Client: What surface of the target does this minibinder cover?

Consultant: A mostly helical patch of cyanobacterial ClpS, the ATP-dependent Clp protease adapter protein, where methionines, valines and a proline lie among polar and acidic side chains. The structures and binding effects we discuss are all computed, with no binder made or tested.

Client: The target sequence is: MSVETLEKRSTNRKLAPRYRVLLHNDDYNSMEYVVQVLMQTVPSITQPQAVSIMMEAHTNGMALVITCAQEHAEFYCETLKNHGLTSTIEPEE

The 63-residue starting binder is: SRAEKVARVEELLELTKDSKDGKMAASLFRWLMKETKGNVQKEALDILIDFLEKLDARLRAMQ

Predicted starting complex, target first:
């Protein structure tokens, strides 16, 4: 018997909801400061990844930082804002 | 090589020096050269090169 059969269709993604943490472009902070804050805030982000995220936010207005559980997403978003960056969260779905 | 990537960044920074993004990228380049080494530095330089090539292309298209 498959997990899909047991769960019913209405519950097919009942795991903890995930949230996207987004970084928005700003013109106040240096690129190197943004890279440093990203790495300090989200330990799993490497320096090349932080550079890529910062560049994407600069070019496209917004970039995905990480997708994670709501409590972590709220913490990351608040921490980025406390360092002077512009960040929001949104549900993955 | 690292030396080739550095030379390319320097060339692109000269081409984009009159733009705000070019000036910001110059500051980031100086920071990267000071604070990173090895493969991490090369990867970051590749990302910077890509950004600067796109910036240069956009600036040329505006002329």
């Amino acid at each position: 018997m498959s997990v899909e059969t047991l769960e019913k269709r209405s519950t097919n993604r009942k795991l903890a909801p995930r949230y996207r943490v987004l970084l928005h472009n700003d013109d106040y902070n240096s690129m190197e400061y943004v890279v440093q804050v990203l790495m300090q805030t989200v330990p799993s982000i490497t320096q090349p990844q932080a550079v890529s995220i910062m560049m994407e936010a600069h070019t496209n207005g917004m970039a995905l930082v990480i997708t994670c559980a709501q409590e972590h997403a709220e913490f990351y978003c608040e921490t980025l804002k406390n360092h002077g960056l512009t960040s929001t969260i949104e549900p993955e779905e | 090589s690292r030396a080739e990537k550095v030379a390319r960044v320097e060339e692109l920074l000269e081409l984009t020096k009159d733009s705000k993004d070019g000036k910001m990228a110059a500051s980031l380049f100086r920071w990267l050269m000071k604070e990173t080494k090895g493969n991490v530095q090369k990867e970051a330089l590749d990302i910077l090169i890509d950004f600067l090539e796109k910036l240069d292309a956009r600036l040329r298209a505006m002329q």

The first step is Ile47Thr, in binder helix 3, where isoleucine rests against target Pro48, Val51 and Ser52. How do you categorise it?

Consultant: Affinity-reducing, by prediction. No reliable bound arrangement emerges, so the starting design remains the current lead. Threonine is smaller and more polar, but there are no new contacts to explain the result.

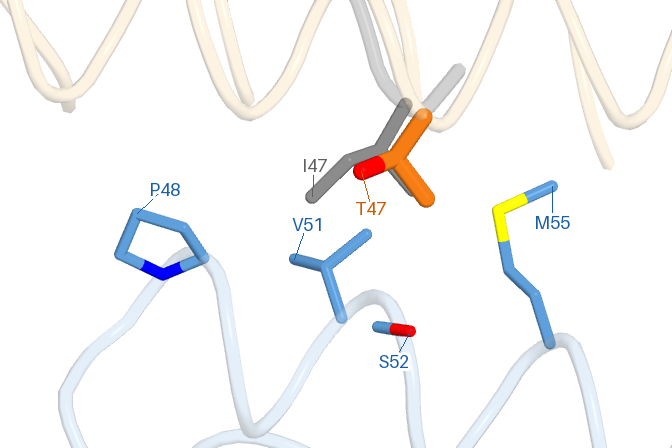
Ile47Thr beside target Pro48, Val51, Ser52 and Met55, with the old side chain gray, the new one orange and target residues blue. Throughout, dashed lines are the polar contacts of just the one model drawn; the text follows the consensus of the predictions, so the two can differ.

Client: In helix 2, Ala25 grazes target Met31, while Leu28 lies against target Met31 and Glu32. Which way does Ala25Lys + Leu28His shift affinity?

Consultant: Steeply downward in the prediction, with no dependable placement of the binder. Polar groups probably suit the greasy methionine poorly, though neither change can be blamed alone.

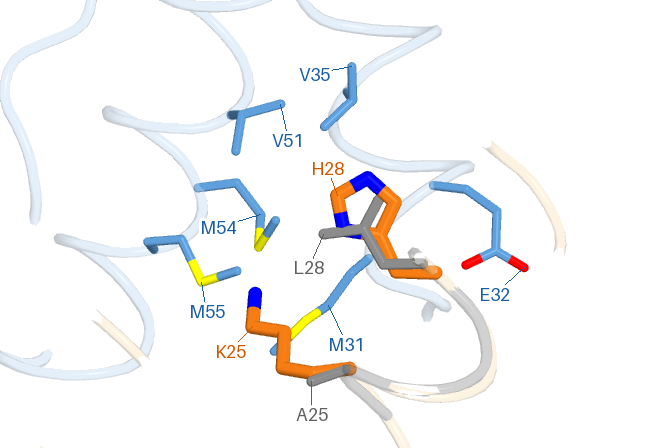
Ala25Lys + Leu28His overlaid on the earlier pose, near target Met31, Glu32 and Val35.

Client: In helix 3, Phe51 contacts target Met55 and His58, and Arg58 just reaches target Thr59. Briefly, Phe51Pro + Arg58Pro and binding?

Consultant: The pair severely impairs predicted binding, and the complex is unresolved. Proline lacks the backbone hydrogen a helix needs, so these changes may distort helix 3 besides removing an aromatic contact.

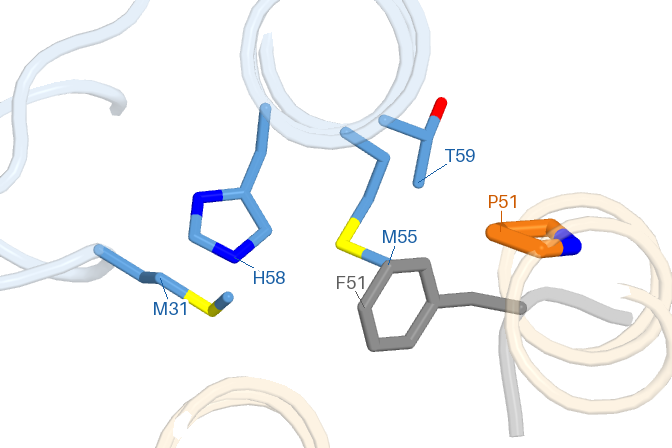
Phe51Pro with target Met31, Met55, His58 and Thr59.

Client: Does Leu28Tyr + Glu43Leu raise binding? Leu28 meets target Met31 and Glu32, and Glu43, in helix 3, leans on target Pro48.

Consultant: It doesn't; it lowers modelled binding and leaves the docking uncertain. Tyrosine may be too bulky for leucine's place, although the change at 43 could also contribute.

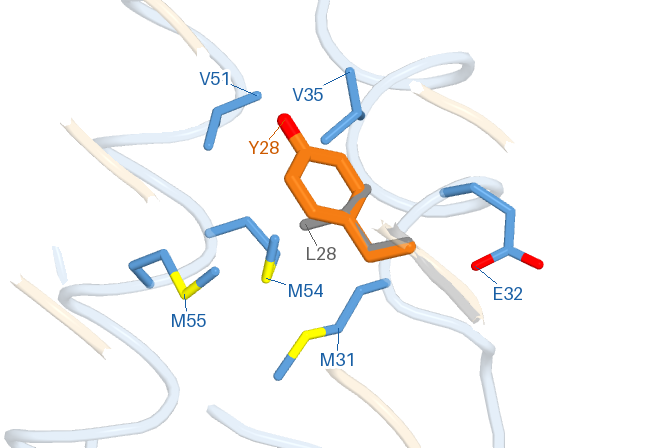
Leu28Tyr superimposed on the earlier pose, near target Met31, Glu32 and Val51.

Client: How would you class Leu28Lys alone, replacing that same contact with target Met31 and Glu32?

Consultant: Strongly affinity-reducing, as computed, with no trustworthy pose. Lysine might seem a partner for the glutamate, but the likely cost of burying its charge beside methionine suggests this position needs a nonpolar side chain.

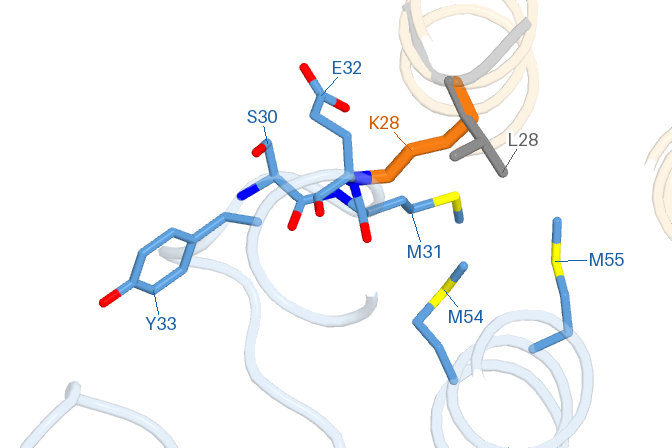
Leu28Lys laid onto the earlier pose, near target Met31, Glu32 and Met54.

Client: Trp31, in helix 2, spreads across target Glu32, Val35, Gln36 and Gln47. Where does Trp31Thr send affinity?

Consultant: Downward; affinity is expected to drop. The binder finds no settled position, plausibly because threonine cannot cover the surface that tryptophan's broad rings span.

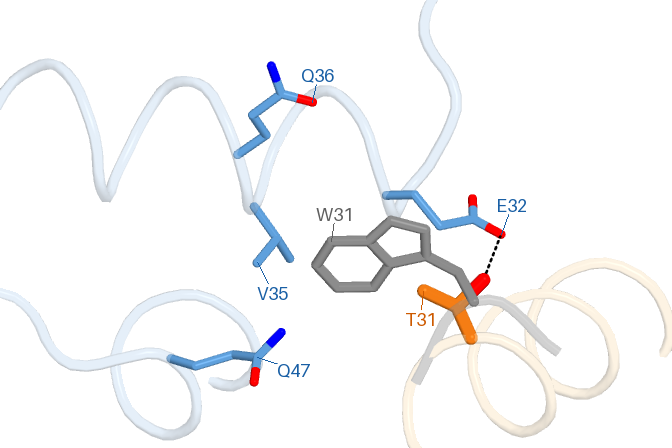
Trp31Thr with target Glu32, Val35, Gln36 and Gln47.

Client: Ser27, in helix 2, hydrogen-bonds to target Glu32, and Glu43 touches target Pro48. What does Ser27Tyr + Glu43Val do to binding?

Consultant: It greatly impairs it in the prediction, and no contacts can be assigned reliably. Tyrosine probably cannot reproduce serine's short hydrogen-bonding reach, and valine is less comfortable in a helix. Either could matter.

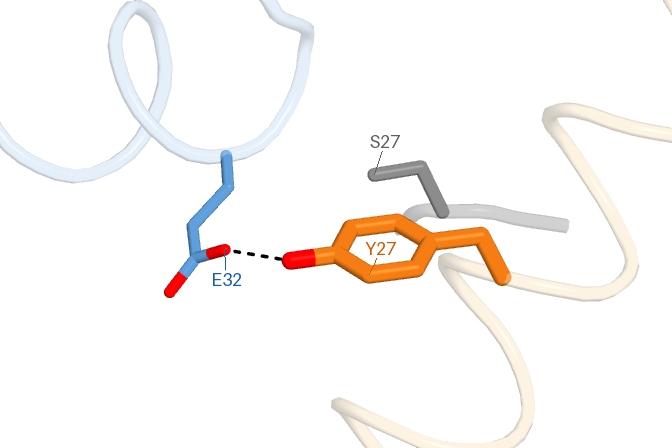
Ser27Tyr beside target Glu32.

Client: Lys20, in helix 2, forms a salt bridge with target Asp27, while Phe51 sits against target Met55 and His58. Does Lys20Asn + Phe51Met strengthen binding?

Consultant: It doesn't; predicted binding falls sharply, without a credible complex. A charge pair and a rigid ring disappear together, so their contributions cannot be separated here.

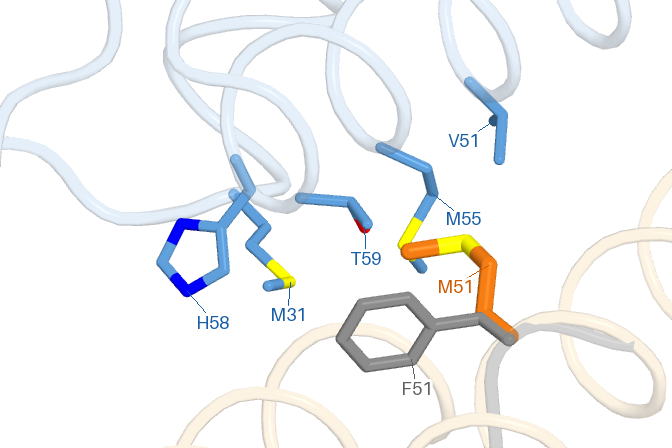
Phe51Met overlaid on the earlier pose, near target Met31, Met55 and His58.

Client: Categorise Trp31Asn, which replaces the rings lying over target Glu32, Val35, Gln36 and Gln47.

Consultant: Predicted to be strongly affinity-reducing, with no clear binding mode. Asparagine could hydrogen-bond to the polar neighbours, as could threonine, so both losses suggest that broad packing matters more. The starting design is still the current lead.

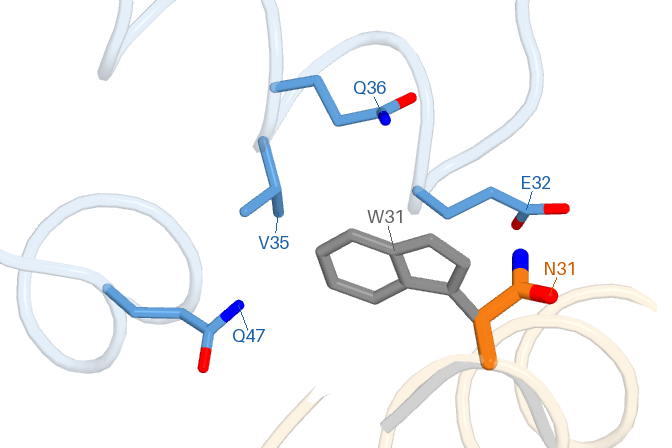
Trp31Asn superimposed on the earlier pose, with target Glu32, Val35, Gln36 and Gln47.

Client: Predict the direction for Ile47Asp, replacing the isoleucine against target Pro48, Val51 and Ser52.

Consultant: Upward; computed affinity rises greatly, and this becomes the current lead. Asp47 touches only target Ser52. Elsewhere, binder Leu32 gains contact with target Gln47 and Val51, and binder Gln41 with target Pro48. Binder Val40 leaves target Gln47 and Pro48, and Lys20 loses its salt bridge to target Asp27.

The binder appears to settle differently, which may matter more than aspartate's own contact. That salt bridge also seems dispensable in this arrangement.

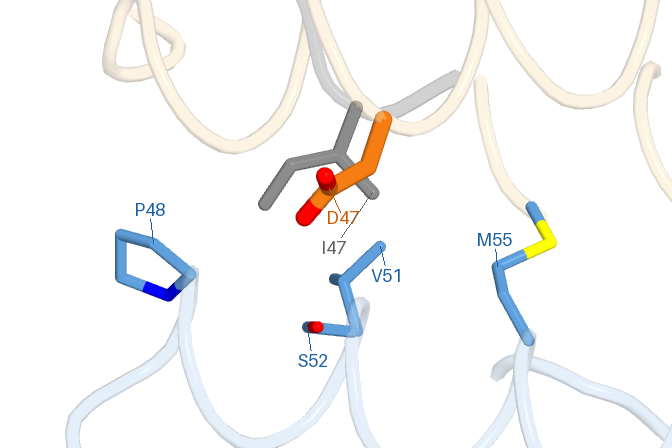
Ile47Asp with target Pro48, Val51, Ser52 and Met55.

Client: Met24, in helix 2, touches target Met31 and His58, and the binder's loop residue Gln41 touches target Pro48. Briefly, Met24Lys + Gln41Pro and binding?

Consultant: The pair improves predicted binding, and both changes join Asp47 in the current lead. Lys24 lies against target Met31 and hydrogen-bonds to the backbone of target Asp27 and Asn29, while Pro41 keeps the contact with target Pro48. Lysine offers a hydrocarbon stem for packing and a charged tip for carbonyl oxygens, and proline may stiffen the loop. The gain could come from either.

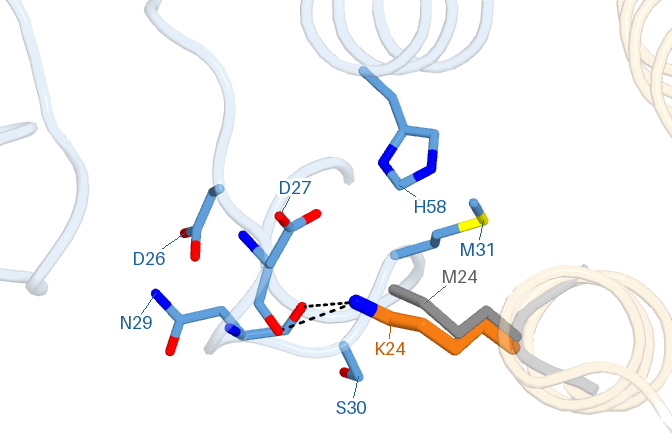
Met24Lys with target Asp27, Asn29, Met31 and His58.

Client: Leu32, in helix 2, now rests on target Gln47 and Val51. Say whether Leu32Met raises binding.

Consultant: It doesn't; it lowers it in the model, so leucine stays. Met32 only skims those two residues, and binder Leu48 loses contact with target Met55. Branched leucine probably fills this space more snugly than flexible methionine.

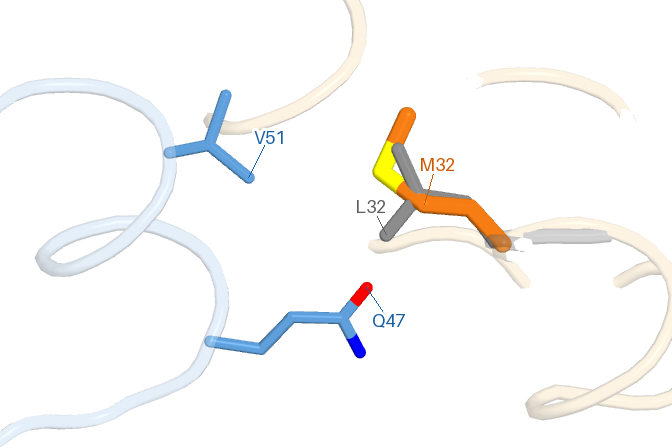
Leu32Met beside target Gln47 and Val51.

Client: Lys42, in helix 3, has no persistent contact with the target. Which category fits Lys42Val?

Consultant: About affinity-neutral, by prediction. Valine makes no lasting contact either, which probably explains the indifference. The current lead keeps lysine.

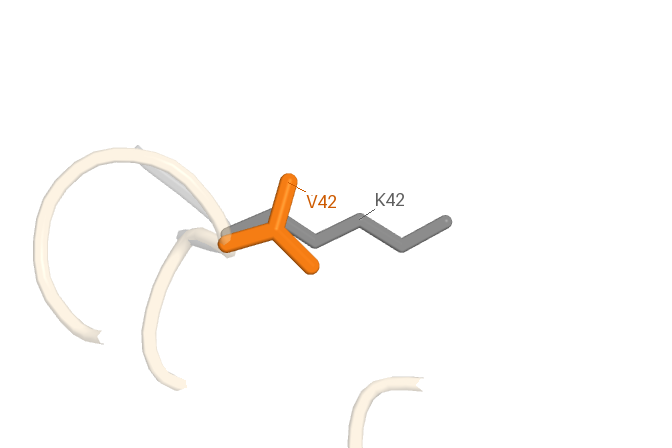
Lys42Val, with no target residue near enough to be drawn.

Client: Ala25 brushes target Met31, and Leu28 still meets target Met31 and Glu32. In which direction does Ala25Ile + Leu28Lys move affinity?

Consultant: Far downward, as modelled, with no convincing pose, so neither change is kept. Leu28Lys was already damaging alone in the starting design, making buried charge the likely cause. Isoleucine's own effect is unknown.

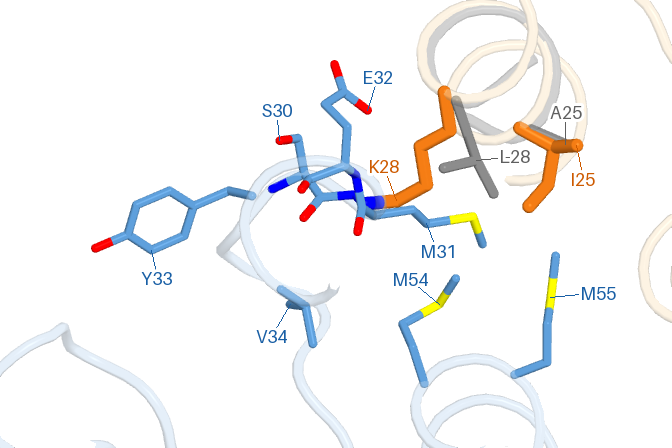
Ala25Ile + Leu28Lys laid onto the earlier pose, near target Met31, Glu32 and Met54.

Client: Lys24 bonds to the backbone of target Asp27 and Asn29 and touches target Met31. Phe51 now contacts target Met31, Met55 and His58. What does Lys24Thr + Phe51Leu mean for binding?

Consultant: It is predicted to impair it heavily, and the current lead stands. The binder cannot be placed reliably. Threonine is probably too short for those backbone bonds, and leucine lacks phenylalanine's flat face, but the two losses are not separated.

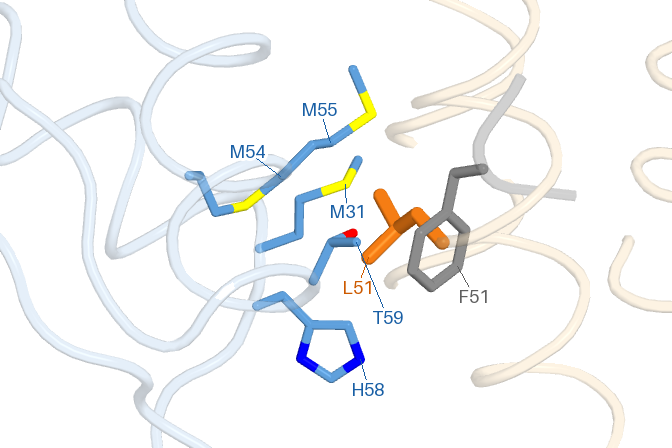
Phe51Leu with target Met31, Met54, Met55 and His58.

Client: Thr36, in helix 2, hardly reaches target Gln47, and binder Asp47 rests on target Ser52. Does Thr36Asn + Asp47Thr raise binding?

Consultant: It does in the prediction, and both changes enter the current lead. Asn36 hydrogen-bonds to target Gln47, and Thr47 settles against target Val51 and Met55. Binder Ala44 loses its contact with target Val51, as does Leu48 with target Met55.

Asparagine's amide plausibly reaches the glutamine better, while threonine's methyl group suits nonpolar neighbours. Yet threonine at 47 fared worse than isoleucine in the starting design. Its value may depend on the surrounding changes, or Asn36 may supply the gain.

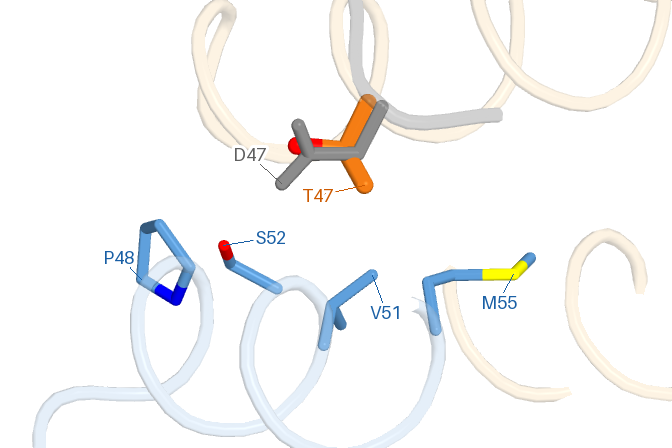
Asp47Thr with target Pro48, Val51, Ser52 and Met55.

Client: Which design comes out best overall?

Consultant: The one carrying Met24Lys + Thr36Asn + Gln41Pro + Ile47Thr. Its predicted binding is far better than the starting design's, and its interface is modelled with confidence.

Its sequence is: SRAEKVARVEELLELTKDSKDGKKAASLFRWLMKENKGNVPKEALDTLIDFLEKLDARLRAMQ

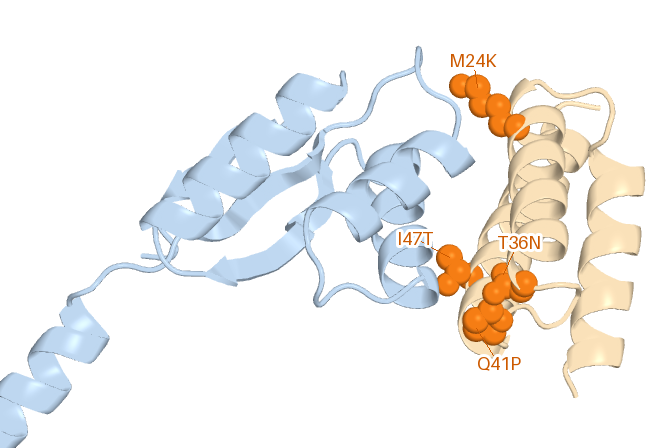
The whole final complex, with the target pale blue, the binder pale orange and side chains that differ from the start as orange spheres.

Client: What does this target want from a binder?

Consultant: The predictions favor a nonpolar centre: leucine at binder position 28 against target Met31, tryptophan at 31 across target Glu32, Val35 and Gln36, and leucine at 32 against target Gln47 and Val51. They also favor keeping phenylalanine at 51 against target Met31, Met55 and His58, though it was only replaced alongside other changes.

Around that centre, they favor hydrogen-bonding side chains: binder Asp21 for target His58, Ser27 for target Glu32, and Asn36 for target Gln47. Binder Lys24 lies against target Met31, although its earlier backbone bonds do not appear in the final model. Binder Pro41, Glu43 and Ala44 gather around target Pro48. Binder position 47 seems to depend on context, with small polar residues appearing in the improved designs.

The predictions argue against lysine at binder position 28, small polar residues at 31 and methionine at 32. With less certainty, since the changes came in pairs, they also discourage histidine or tyrosine at 28, a bulky ring at 27 and prolines within helix 3.